# Reading a minibinder interface, mutation by mutation

The binder covers a patch of β-strands and adjoining loops, where aromatic and aliphatic side chains lie beside acidic ones. This surface belongs to a DUF4265 domain-containing protein from Streptosporangiaceae, and the sequence shown may be a single domain of it.

Target: MTVSDRVKVLFHLDRDEDGWPPVGAESVWGELTEDPHVVRLANVPFFVCGVAWGDEVRIRQADAGGLREYESLVRESGHSTVRIVFHDEACVAEVRARLADLGCDWEGVSAFPNLIAVNIPSELPYGRLRAWLDENRAAGLFDFEEGCISDRHRAAWQQVNQ

Starting binder, 78 residues: GVIYDDDETIVFEPPDEDSPDGYLYIYLGDIVFEFDLKKLRRPMQLLLAYFVLSEVYPDVKDYEDFLDFLDELRELAQ

Backbone model:
């Protein structure tokens, strides 16, 4: 795979009753597949819900070479996404290190260090991570939101929390 | 809309007939944040708005300044 095999997929974001998320669209990098209408996501989504890194998504292009717009999910990778907003920038480095120790990846925006998008690999038990997230929210370190919890993680989490 | 900074990154759009709530738009890098002033209530929404605004608006130095600014915009959106 080369840089020329990477494309952007545009997601138009639906806002809930509270106007969340505060962004109307988000582009996520993806890798071309053998099917020209299917792209495999290669970024951790920040605001889009219902998709995660590695998901294969169907796209629509009005014209060849035109904008690739998200249409639907084709295949779930099994990864999950959460997003974290920190109350204090001083906590970000420690939390990032802890996430790495737990086996997660994260992405940030250099201009806005208080927001990160976290990828939770499909093989990582979600229940322990979720408990840790809940503890830190209760302690006032950050708030968080589940962007996409895969069927794999949801099933495993429900078994632990029964 | 009402512009609060020289770089035109902080824009208040007052209510009109098609958009009754009023909006705060913040341009940060390639991202346009759009905050509905009547619906900005959840802690995560408020924290995000605060941090996004504070990145570009020096008059907002802490959360109390942010809440004062938000109150001002909400009064203007009445």
């Amino acid at each position: 795979m080369t840089v020329s095999d990477r494309v952007k997929v545009l997601f138009h974001l639906d806002r809930d009753e509270d106007g969340w998320p505060p962004v109307g669209a988000e582009s996520v990098w993806g890798e071309l597949t053998e099917d020209p209408h299917v792209v495999r996501l290669a970024n951790v989504p920040f605001f889009v819900c219902g998709v995660a890194w590695g998901d294969e998504v169907r796209i629509r292009q009005a014209d060849a070479g035109g904008l690739r717009e998200y249409e639907s999910l084709v295949r779930e990778s099994g990864h999950s996404t959460v997003r974290i907003v920190f109350h204090d920038e001083a906590c970000v480095a420690e939390v990032r290190a802890r996430l790495a120790d737990l086996g997660c990846d994260w992405e940030g925006v250099s201009a806005f260090p208080n927001l990160i998008a976290v990828n939770i690999p499909s093989e990582l038990p979600y229940g322990r991570l979720r408990a840790w997230l809940d503890e830190n929210r209760a302690a006032g370190l950050f708030d968080f939101e589940e962007g996409c919890i895969s069927d794999r993680h949801r099933a495993a989490w429900q078994q632990v929390n029964q | 809309g009402v512009i609060y900074d020289d770089d035109e990154t902080i824009v208040f759009e007052p209510p009109d007939e098609d958009s009754p709530d009023g909006y705060l738009y913040i341009y940060l890098g390639d991202i346009v944040f759009e905050f509905d002033l009547k619906k900005l209530r959840r802690p995560m929404q408020l924290l995000l708005a605060y941090f996004v605004l504070s990145e570009v608006y020096p008059d907002v130095k802490d959360y109390e300044d942010f809440l004062d600014f938000l109150d001002e915009l909400r009064e203007l959106a009445q």

The binder's first helix lies against target Trp20, Val85 and Phe112. Its third strand runs along target Pro22 and Val23, and the intervening loop brings arginines to target Asp16 and Asp18.

All structures and changes in binding here come from computation, not measurement. Each variant is made from and compared with the current lead, initially the starting binder.

## 1. Met44→Arg

What does a positive charge do at this first-helix position? Predicted binding is weaker. Met44 lies among target Trp20, Arg83, Val85, Asp143 and Glu145. Arginine may suit this partly nonpolar pocket poorly, but the variant cannot be placed reliably enough to tell.

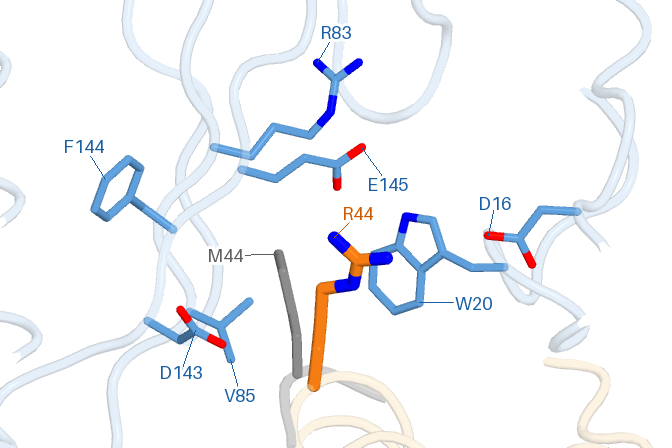
Met44→Arg near target Trp20, Arg83 and Val85, with the old side chain gray, the new one orange and target residues blue. Each close-up shows one of several predicted models, with close polar atoms joined by dashes; the description keeps to bonds found in a majority of the models.

## 2. Glu55→Ser

Does shortening a glutamate farther along that helix matter? Computed binding is essentially unchanged, and the lead stays. Glu55 only grazes target Ala111, Phe112 and Pro113, so serine, which makes no lasting contact, apparently gives up little.

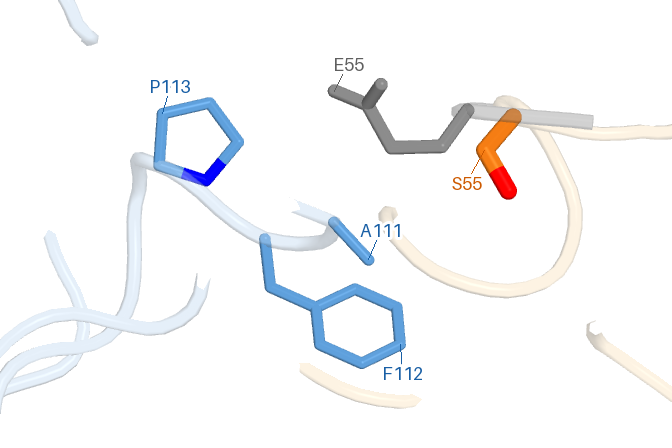
Glu55→Ser beside target Ala111, Phe112 and Pro113.

## 3. Gln45→Asn and Leu48→Phe

How does the helix take a shorter amide together with a new ring? The pair underperforms in silico. Gln45 hydrogen-bonds to the target's Asp18 backbone, while Leu48 touches target Trp20, Pro22 and Phe47. The variant's placement is uncertain, and neither mutation can be blamed separately.

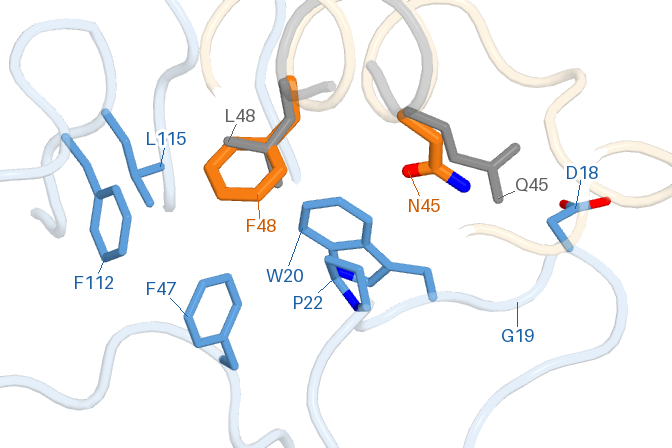
Gln45→Asn and Leu48→Phe near target Asp18, Trp20 and Phe47.

## 4. Met44→Ile and Gln45→Asn

What if the shorter amide accompanies a branched residue at 44? This is expected to reduce affinity. Isoleucine and asparagine may lack the reach of the originals toward target Trp20 and Asp18, though no dependable bound structure confirms it.

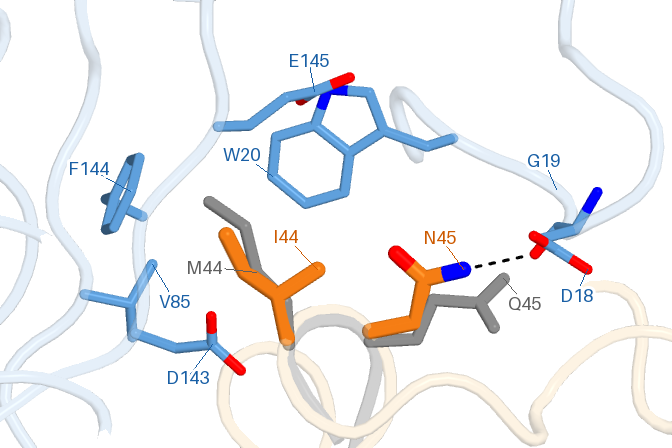
Met44→Ile and Gln45→Asn near target Asp18, Trp20 and Val85.

## 5. Phe51→His

How does a polar ring compare with a nonpolar one in mid-helix? Computed binding goes up, and His51 enters the lead. Phenylalanine rests on target Val85, His87 and Asn114. Histidine touches target Phe112 and Asn114 and hydrogen-bonds to the Phe86 backbone, which may explain the gain. Binder Met44 also picks up target Phe144.

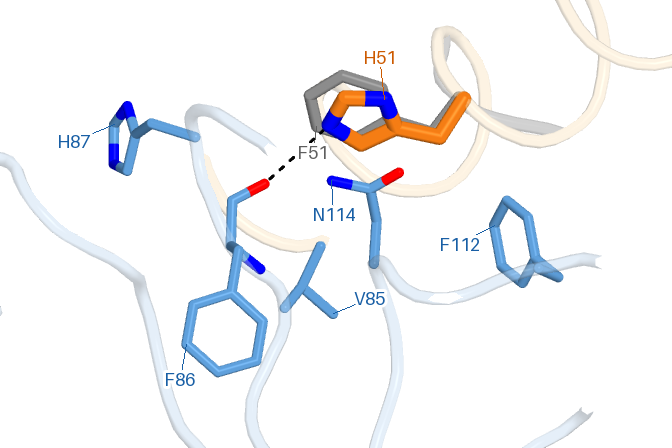
Phe51→His among target Phe86, Phe112 and Asn114.

## 6. Leu48→Phe and Glu55→Lys

What follows when a ring at 48 joins a charge reversal at 55? Predicted binding is stronger, and both are kept. Phe48 retains leucine's contacts with target Trp20, Pro22 and Phe47, trading Phe112 for Phe46 and Leu115. Lys55 hydrogen-bonds to the target's Ala111 backbone and lies against Phe112, which binder His51 releases. Either mutation, or both, could be responsible.

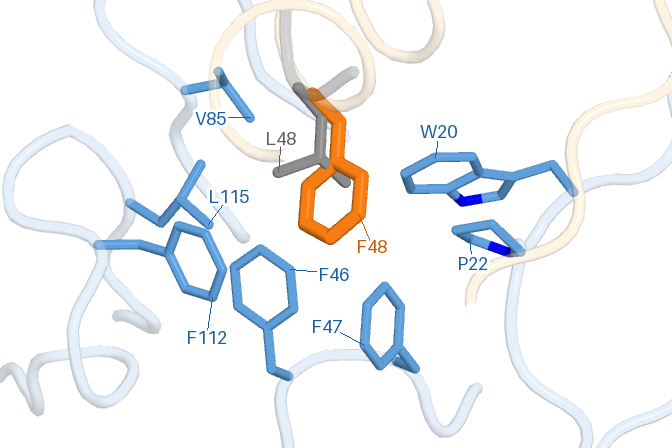
Leu48→Phe among target Trp20, Phe46, Phe47 and Leu115.

## 7. Tyr63→Glu

What does a glutamate do in the second helix? It is computed to be unfavorable. Tyr63 has no persistent contact, whereas Glu63 hydrogen-bonds to target His87. Elsewhere, binder Lys55 gains packing against target Ala111, and binder Met44 loses target Phe144. These contacts do not clearly explain the decline.

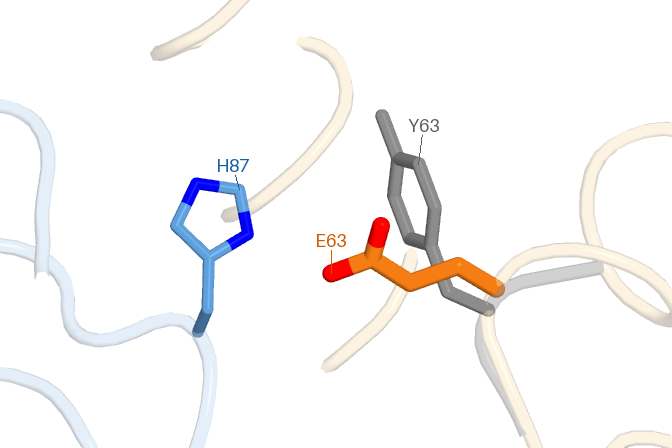
Tyr63→Glu beside target His87.

## 8. Phe33→Asp and Gln45→Met

How do an acid in the third strand and a methionine in the first helix fare? Computed binding goes down. Asp33 abandons the ring's contacts with target Pro22 and Val23. Met45 touches target Asp18 but cannot donate glutamine's hydrogen bond. The binder shifts, gaining contacts around target Gly24 while losing its backbone bond to Pro22 and a salt bridge to Asp18, apparently a poor exchange.

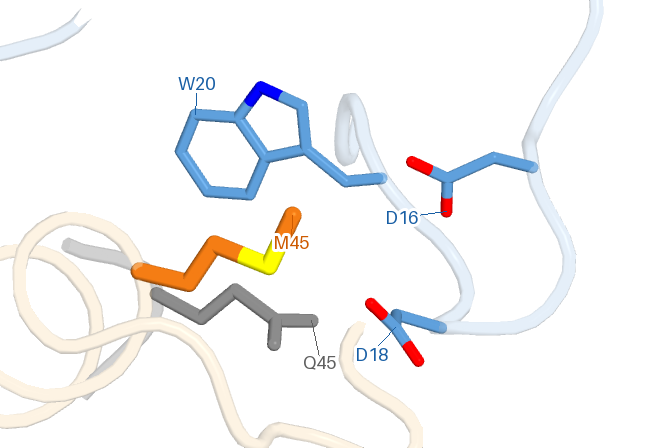
Gln45→Met near target Asp16, Asp18 and Trp20.

## 9. Leu47→Ile and Lys55→Glu

What happens when a first-helix leucine becomes its isomer and 55 turns acidic again? The variant is expected to reduce affinity. Ile47 still touches target Val85 and His87. Glu55 loses lysine's contacts with target Ala111 and Phe112 and sits near target Glu89, so repulsion may contribute.

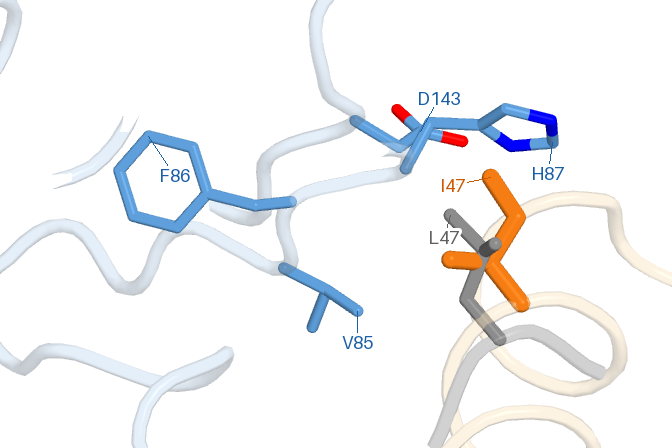
Leu47→Ile beside target Val85 and His87.

## 10. His51→Asn and Lys55→Glu

And if that glutamate comes with asparagine at 51? Predicted binding is weaker. Asn51 preserves the bond to the target's Phe86 backbone and adds one to Asn114, but Glu55 merely brushes target Ala111 and Pro113. Losing lysine's contacts is a plausible cause, though it is not isolated.

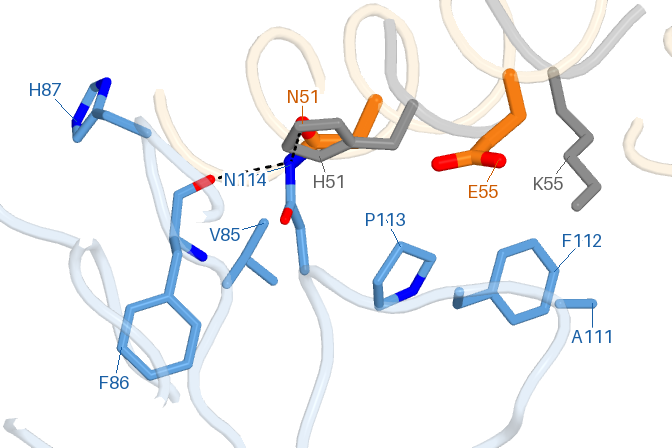
His51→Asn and Lys55→Glu near target Phe86, Ala111 and Asn114.

## 11. Arg42→Trp and Gln45→Asn

What does tryptophan in the binder's loop do alongside the shorter amide? Computed binding drops sharply. Arg42 forms salt bridges with target Asp16 and Asp18, which neutral tryptophan cannot make, and Asn45 may miss the target's backbone. No trustworthy placement emerges, so this account is tentative.

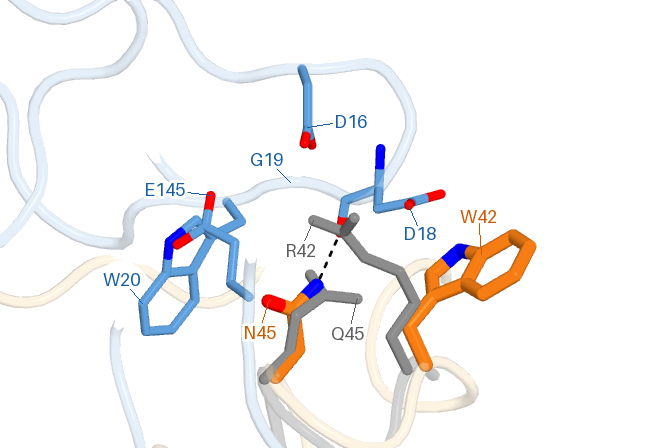
Arg42→Trp and Gln45→Asn near target Asp16, Asp18 and Trp20.

## 12. Leu47→Ile and His51→Gln

How does isoleucine at 47 combine with a flexible amide at 51? They underperform in silico. Ile47 loses target Val85, while Gln51 bonds to the target's His87 backbone and Asn114 instead of Phe86. Binder Lys55 gains a salt bridge to target Glu89, but binder Met44 loses its backbone bond to target Asp143. The new polar contacts seem not to repay the losses.

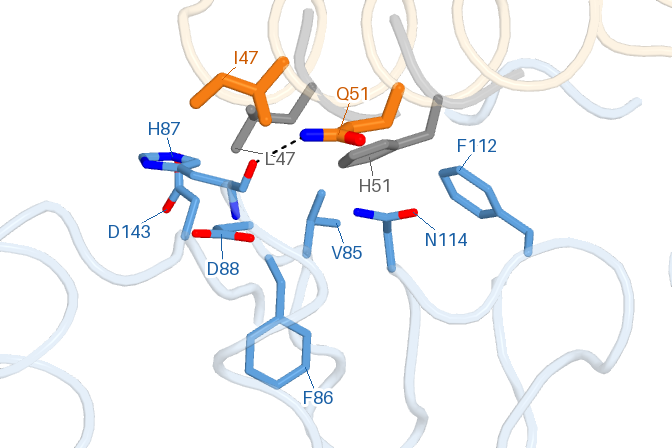
Leu47→Ile and His51→Gln near target Val85, His87 and Asn114.

## 13. Met44→Phe and Tyr63→Glu

What results from a ring at 44 plus glutamate at 63? The pair is expected to enhance affinity greatly and becomes the current lead. Phe44 keeps all of methionine's partners and adds target Ile84, while Glu63 touches and hydrogen-bonds to target His87. Since Glu63 alone is unfavorable in variant 7, fuller packing by Phe44 is the likelier cause, although the mutations may cooperate.

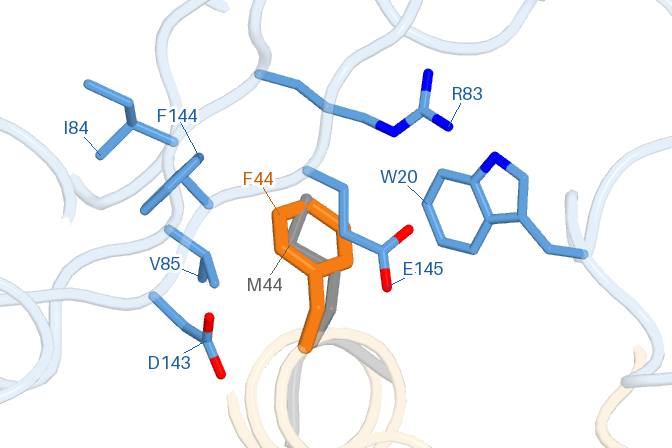
Met44→Phe among target Trp20, Arg83, Ile84 and Val85.

## 14. Phe33→Leu and Glu63→Gln

What if the strand's ring becomes leucine and 63 loses its charge? The change is computed to be unfavorable. Leu33 keeps target Pro22 but exchanges Val23 and Phe112 for Phe47, and Gln63 scarcely reaches target His87. The binder also moves, and its Gln45 loses the bond to target Asp18, so the cost may be spread across several sites.

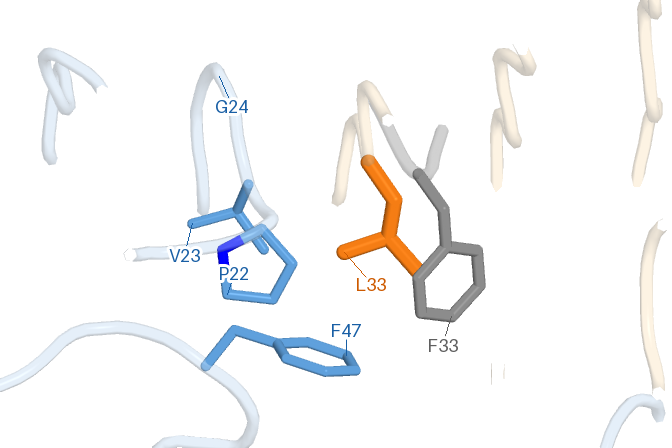
Phe33→Leu near target Pro22, Val23 and Phe47, with the old binder superimposed on the new pose.

## 15. Phe44→Ile

How does isoleucine alone compare with the ring at 44? Predicted binding is far weaker. Ile44 keeps the backbone bond to target Asp143 but loses Trp20, Arg83 and Ile84, and binder Phe48 loses target Phe46 and Leu115. Hydrophobicity alone seems insufficient: size and shape appear to count in this pocket.

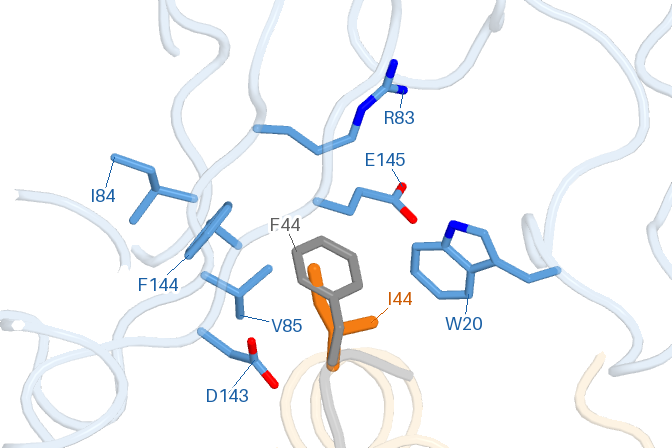
Phe44→Ile among target Trp20, Arg83, Ile84 and Asp143.

## 16. Gln45→Trp

What does a large aromatic do at the next helix position? Computed binding falls. Trp45 lies against target Asp18, Gly19 and Trp20 but gives up glutamine's hydrogen bond to the Asp18 backbone. That bond appears to be worth more than the added packing.

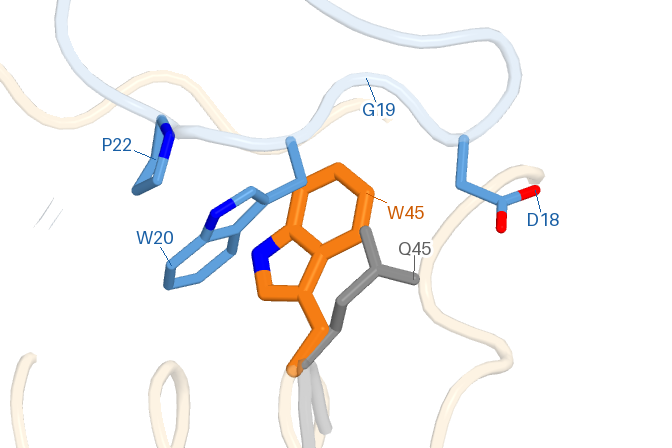
Gln45→Trp beside target Asp18, Gly19 and Trp20.

## 17. Arg42→Ala and His51→Tyr

What comes of trimming the loop arginine while enlarging the ring at 51? The variant underperforms heavily in silico. Ala42 forfeits salt bridges to target Asp16, Asp18 and Glu145. Tyr51 touches target Phe112, Asn114 and Leu115, bonding to the backbone of Asn114 instead of Phe86. The large losses here and in variant 11 point to Arg42, though neither isolates it.

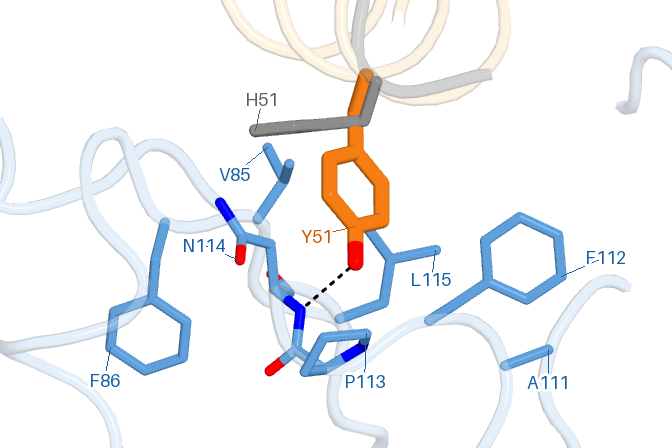
His51→Tyr near target Phe86, Phe112, Asn114 and Leu115.

## 18. Phe44→Leu and Lys55→Ser

How do leucine at 44 and serine at 55 perform together? They are expected to reduce affinity. Leu44 holds target Trp20 but loses Arg83 and Ile84, while Ser55 lets go of target Ala111 and Phe112. Both smaller side chains may contribute.

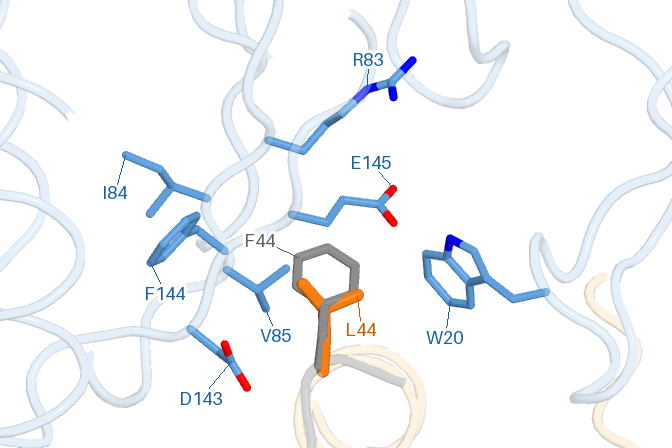
Phe44→Leu among target Trp20, Arg83 and Ile84.

## 19. Lys39→Arg

Does it matter which basic residue occupies this loop position? Predicted binding stays about level, so Lys39 remains. Both residues touch target Asp18, and arginine's added hydrogen bond to the target's Glu17 backbone brings no evident benefit.

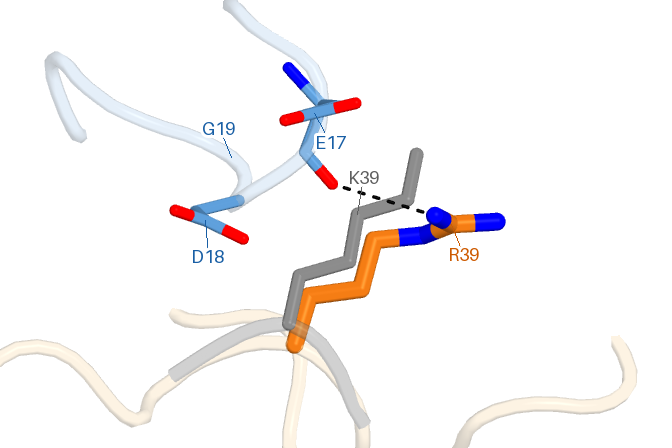
Lys39→Arg beside target Glu17, Asp18 and Gly19.

## The final design

Variant 13 is the best overall, with far stronger predicted binding than the start. It carries Met44→Phe, Leu48→Phe, Phe51→His, Glu55→Lys and Tyr63→Glu.

Final binder: GVIYDDDETIVFEPPDEDSPDGYLYIYLGDIVFEFDLKKLRRPFQLLFAYHVLSKVYPDVKDEEDFLDFLDELRELAQ

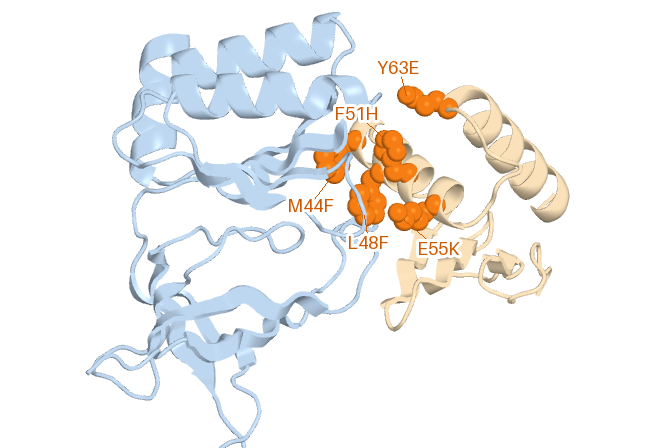
The final complex, with the target pale blue, the binder pale orange and side chains that differ from the start as orange spheres.

## What this target wants from a binder

The predictions favor an aromatic core on the first helix. The clearest case is Phe44, in the pocket lined by target Trp20, Arg83, Ile84 and Val85. Binder Phe48 extends this core to target Phe46 and Leu115, while binder Leu47 and Phe33 cover target Val85 and Pro22, respectively. None of those three is tested alone.

Around the core, they favor polar side chains that reach the target's backbone: Gln45 to target Asp18, His51 to target Phe86 and, less certainly, Lys55 to target Ala111. A positive Arg42 facing the acidic loop also appears important. Glu63 meets target His87 but shows no benefit on its own.

They disfavor arginine or isoleucine at 44, tryptophan at 45, and combinations that remove Arg42, Phe33 or Lys55. An extra hydrogen bond does not by itself promise stronger predicted binding, especially when established contacts are lost along the way.